User: The target is a BMC domain-containing protein from Acetomicrobium. Its site combines loops with neighbouring strand and helix residues.

Target sequence: MALQWELIIAPSVSCKRIIKNRIRRGISSKEDQELLDSVKWGAVLILQGMVAQTIAAVDIATDIASVEAFEVMGNCPQHMPAVAIVGAVAEVERALEALKGGGKLQ

Starting 92-residue minibinder: HLSREEIRQGLLRIIMVGAEAGFKSEAVREASIQAVESFLAEHVGEEKGRVGARILREALEKNAKALSQARYNDEGSEALRSTVRSILEAIQ

How do they meet?

Expert: Every structure and effect described here is computationally predicted, not measured. Binder helix 1 lies against target I9, A10, G42, A88, V89 and E93. A binder loop meets target K40 and W41, and helix 5 covers target A10 through V13.

User: Binder loop residue N63 has no steady target contact. Does N63H favour or disfavour complex formation?

Expert: Neither, by prediction. Histidine makes no lasting contact either, which probably explains why. The starting design remains the parent, the best so far.

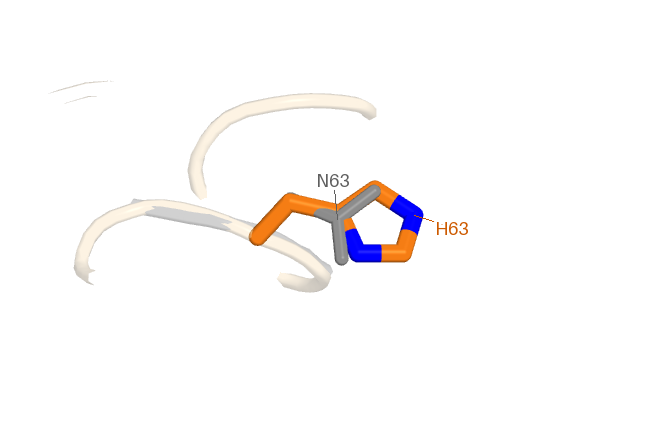
N63H, with no target residue near enough to draw; close-ups show old side chains gray, new ones orange and target residues blue. Dashes in these pictures mark polar contacts in a single prediction; the text goes by what most predictions agree on, which may be fewer bonds.

User: Binder A35 and V44, in helix 2, also lack steady contacts. How would you categorise A35S/V44A?

Expert: Affinity-enhancing in the prediction, so it becomes the parent. Neither new residue engages the target, so contacts don't explain the gain, and neither substitution can be credited alone.

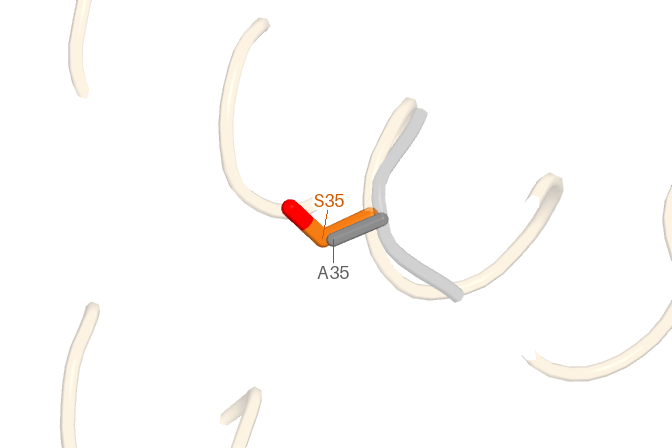
A35S, with no target residue near enough to draw.

User: Binder M16 in helix 1 touches target A10, G42 and V89. Loop residue R71 touches target K40 and W41, with a backbone hydrogen bond to W41. Does M16K/R71M lose or gain affinity?

Expert: It loses a great deal of predicted affinity and is dropped. The lysine keeps methionine's neighbours and bonds to the target W41 backbone. M71 retains only K40, binder Y72 loses K40, and binder S77 gains a hydrogen bond to the target's K16. Burying a charge in a nonpolar patch may be costly, though the two effects aren't separable.

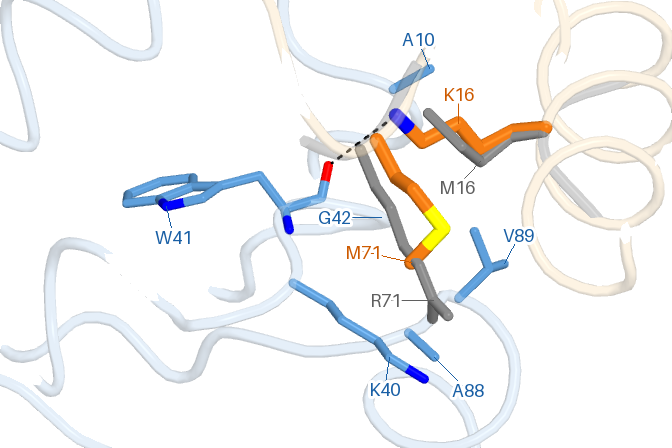
M16K/R71M with target A10, K40, W41, G42, A88 and V89.

User: Binder L12 in helix 1 rests against target A10. What happens to binding with L12N?

Expert: Predicted binding stays about level, and the parent stands. Asparagine touches target I9 and A10, while binder S77 bonds to target K16 and binder L80 meets A10. The position apparently tolerates a polar residue.

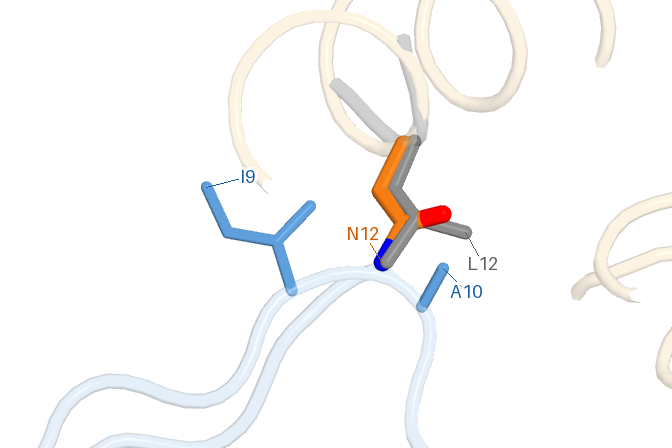
L12N with target I9 and A10.

User: Binder S77 in helix 5 grazes target P11, S12, V13 and K16. Where does S77L land relative to the parent?

Expert: On par, as computed, so it isn't kept. Leucine fits against target A10, S12 and V13, but binder L12 loses A10, and binder R71 loses its packing and backbone bond with target W41. These changes may cancel.

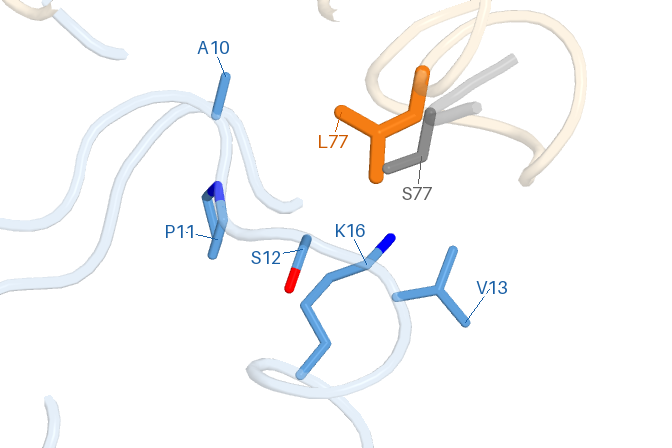
S77L with target A10, P11, S12, V13 and K16.

User: Binder Q9 in helix 1 brushes target I9, and D74 in helix 5 touches target V13. Is Q9L/D74L expected to keep, gain or lose binding?

Expert: It is expected to lose heavily and is discarded. The variant cannot be reliably placed on the target, so no contacts show which substitution is responsible.

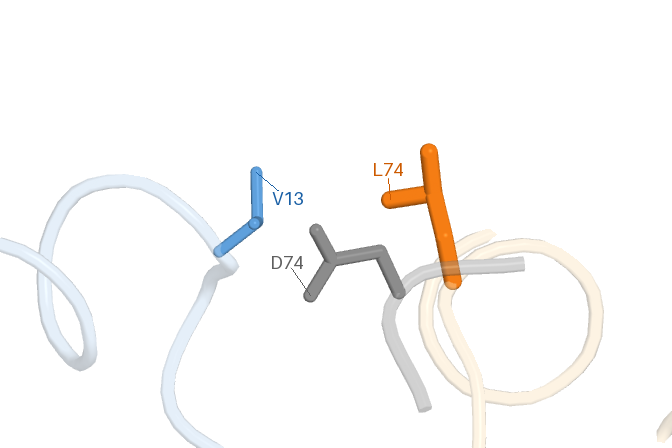
D74L with target V13.

User: Binder L80 in helix 5 only just reaches target A10. Is complex formation favoured by L80F?

Expert: It is predicted to be disfavoured, so leucine stays. Phenylalanine presses against A10, and binder R71 adds contact with target G42. The added contacts don't explain the loss, though the ring may be too bulky here.

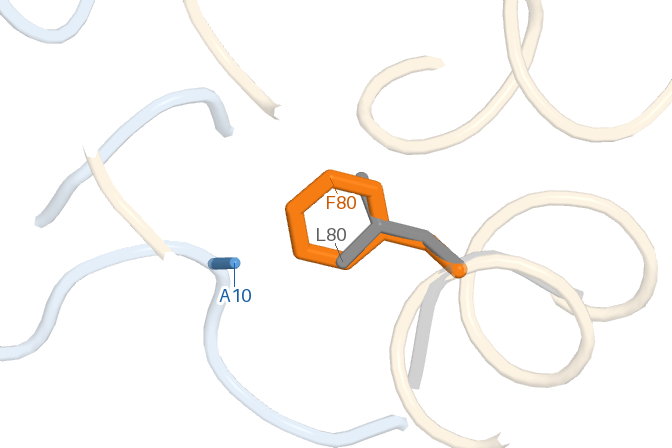
L80F with target A10.

User: Back at binder L12, against target A10, how would you categorise L12Q?

Expert: As computed, it is affinity-enhancing and joins the parent. Glutamine keeps the A10 contact and hydrogen-bonds to the target I9 backbone. One carbon longer than asparagine, it plausibly reaches a partner that the shorter amide misses.

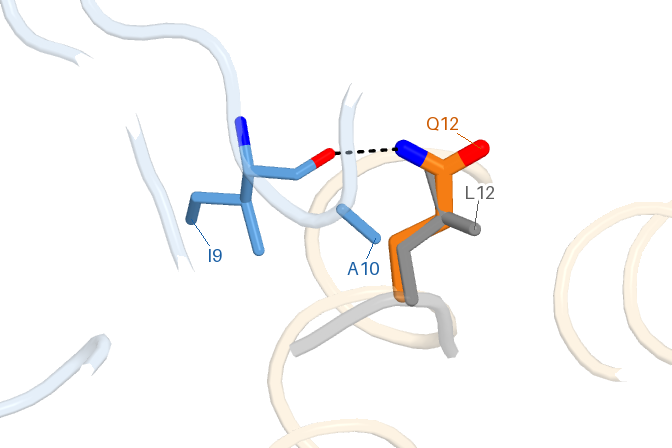
L12Q with target I9 and A10.

User: Binder V17 in helix 1 touches target V89, while S86 in helix 5 has no steady contact. Does V17A/S86K lose or gain affinity?

Expert: It loses predicted affinity and is set aside. Neither new residue holds a target contact. Lost nonpolar packing against V89 is a plausible cause, although S86K could contribute.

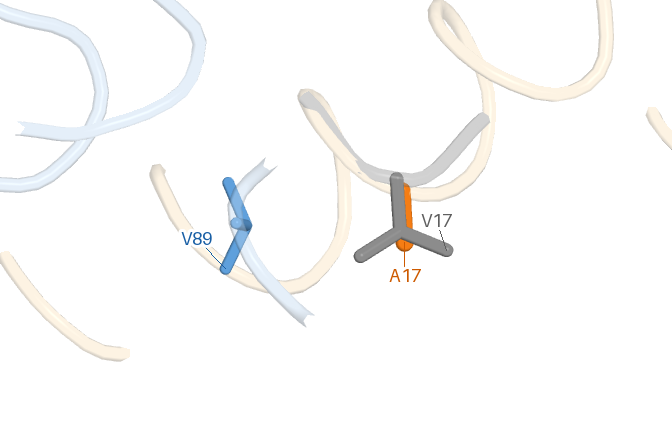
V17A with target V89.

User: Binder Q9 skims target I9, and loop residue N73 skims target K16. What happens with Q9R/N73E?

Expert: Modelled binding deteriorates, so the parent stays. Arginine hydrogen-bonds to the target L7 backbone, while glutamate finds no steady partner. These contacts don't explain the decline or assign it to either substitution.

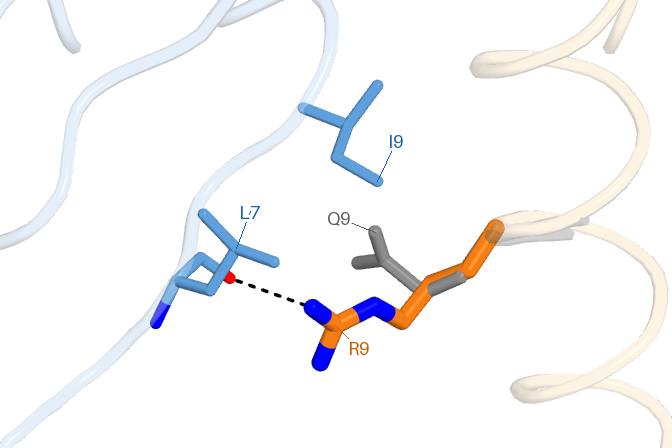
Q9R with target L7 and I9.

User: Binder E78 in helix 5 lies against target V13. Where does E78Q land?

Expert: Below the parent in the prediction, so glutamate stays. Glutamine still touches V13. The negative charge may matter in a way the contacts don't reveal.

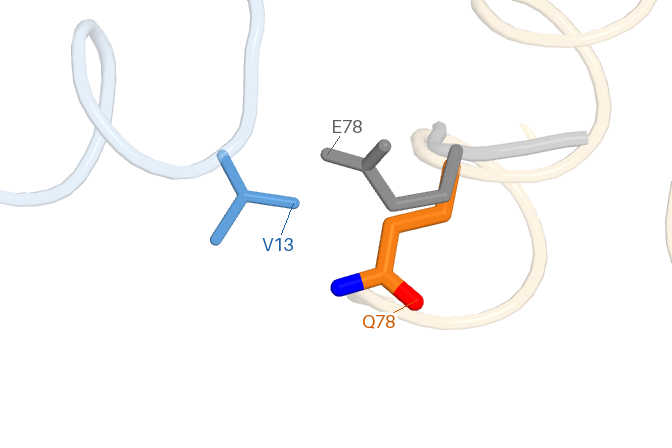
E78Q with target V13.

User: Binder D74 also touches target V13. Should D74W keep, gain or lose binding?

Expert: It is expected to lose much of its binding and is dropped. No dependable bound arrangement emerges. Both variants with a larger hydrophobic residue here fare badly, suggesting that aspartate's small size or charge matters.

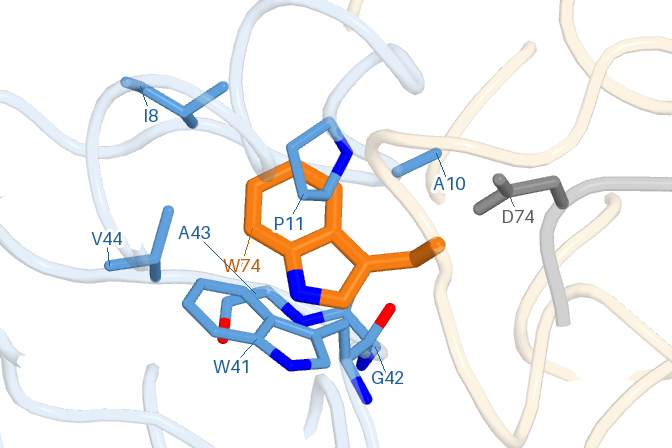
D74W laid onto the parent's pose, with target I8, A10, P11, W41, G42, A43 and V44.

User: Binder R81 in helix 5 hydrogen-bonds to the target A10 backbone and touches target S12. Does R81W favour complex formation?

Expert: Formation is predicted to be strongly disfavoured, so arginine stays. The binder's placement becomes uncertain. A rigid indole probably cannot reproduce arginine's long, flexible reach to the backbone.

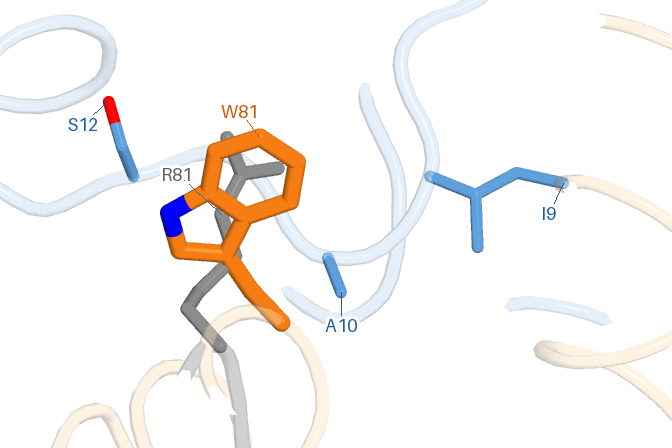
R81W with target I9, A10 and S12.

User: Binder R13 in helix 1 touches target I9 and forms a salt bridge with target E93. Which category fits R13Y?

Expert: Sharply affinity-reducing, by prediction, and it isn't kept. Tyrosine touches target I9, V89 and E93, but the salt bridge disappears and binder V17 loses V89. Aromatic packing seems a poor replacement for the charge pair.

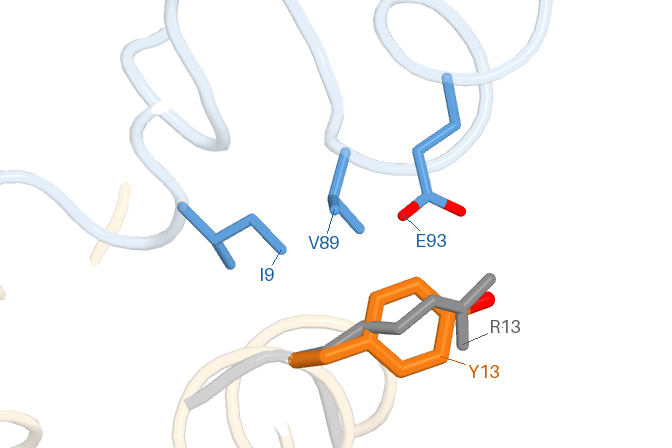
R13Y with target I9, V89 and E93.

User: Binder loop residue Y72 leans on target K40. Does Y72D lose or gain affinity?

Expert: Neither is predicted, so tyrosine remains. Aspartate forms a salt bridge with K40, perhaps worth about as much as the packing it replaces.

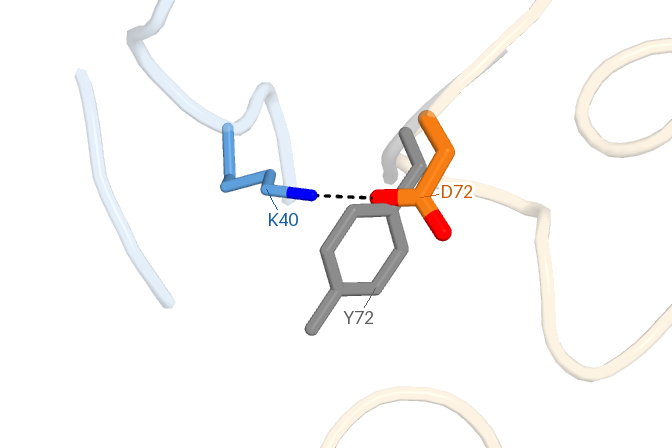
Y72D with target K40.

User: Binder R71 touches target K40 and W41, bonding backbone to backbone with W41 and carrying its positive charge near K40's. What happens with R71A?

Expert: Predicted binding improves, and the substitution is kept. Alanine retains the K40 contact and the backbone bond, which needs no long side chain. Relief of charge repulsion is a likely reason. R71M also removes that charge, but M16K may mask any benefit in that variant.

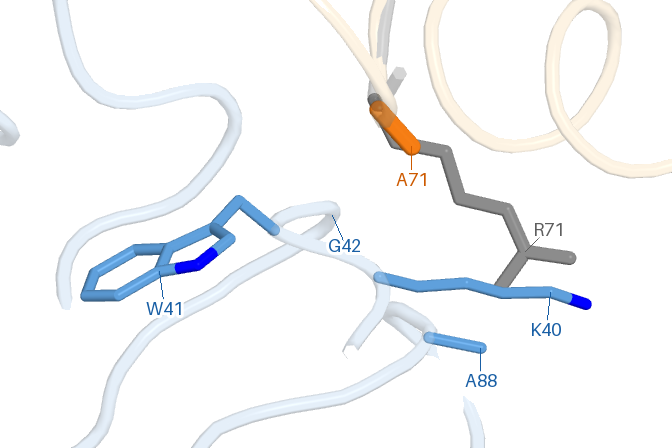
R71A with target K40, W41, G42 and A88.

User: Which design is best overall?

Expert: The one carrying L12Q/A35S/V44A/R71A, with a confidently modelled interface and far better predicted binding than the start.

Final sequence: HLSREEIRQGLQRIIMVGAEAGFKSEAVREASIQSVESFLAEHAGEEKGRVGARILREALEKNAKALSQAAYNDEGSEALRSTVRSILEAIQ

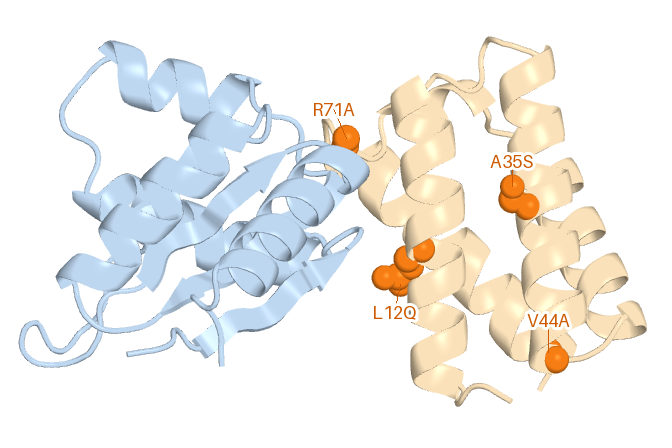
The final complex, with the target pale blue, the binder pale orange and side chains that differ from the start as orange spheres.

User: What does this target want from a binder?

Expert: On binder helix 1, the predictions favour glutamine at 12 to reach the target I9 backbone, arginine at 13 to pair with target E93, and probably nonpolar M16 and V17 around target V89. Binder E20 bonds to the V89 backbone, though no variant tests it.

In the binder loop, they favour a small, uncharged residue at 71, beside target K40 and backbone-bonded to W41. Position 72 accepts tyrosine or aspartate. On helix 5, they favour acidic D74 and E78 beside target V13, and R81 reaching the target A10 backbone, while 77 accepts serine or leucine. The binder's S35/A44 pair helps without evident contact.

They disfavour aromatic replacements at binder positions 13, 74, 80 and 81, neutralising E78 and, less certainly, positive charge at 16 or 71. Extra contacts alone do not ensure better predicted binding.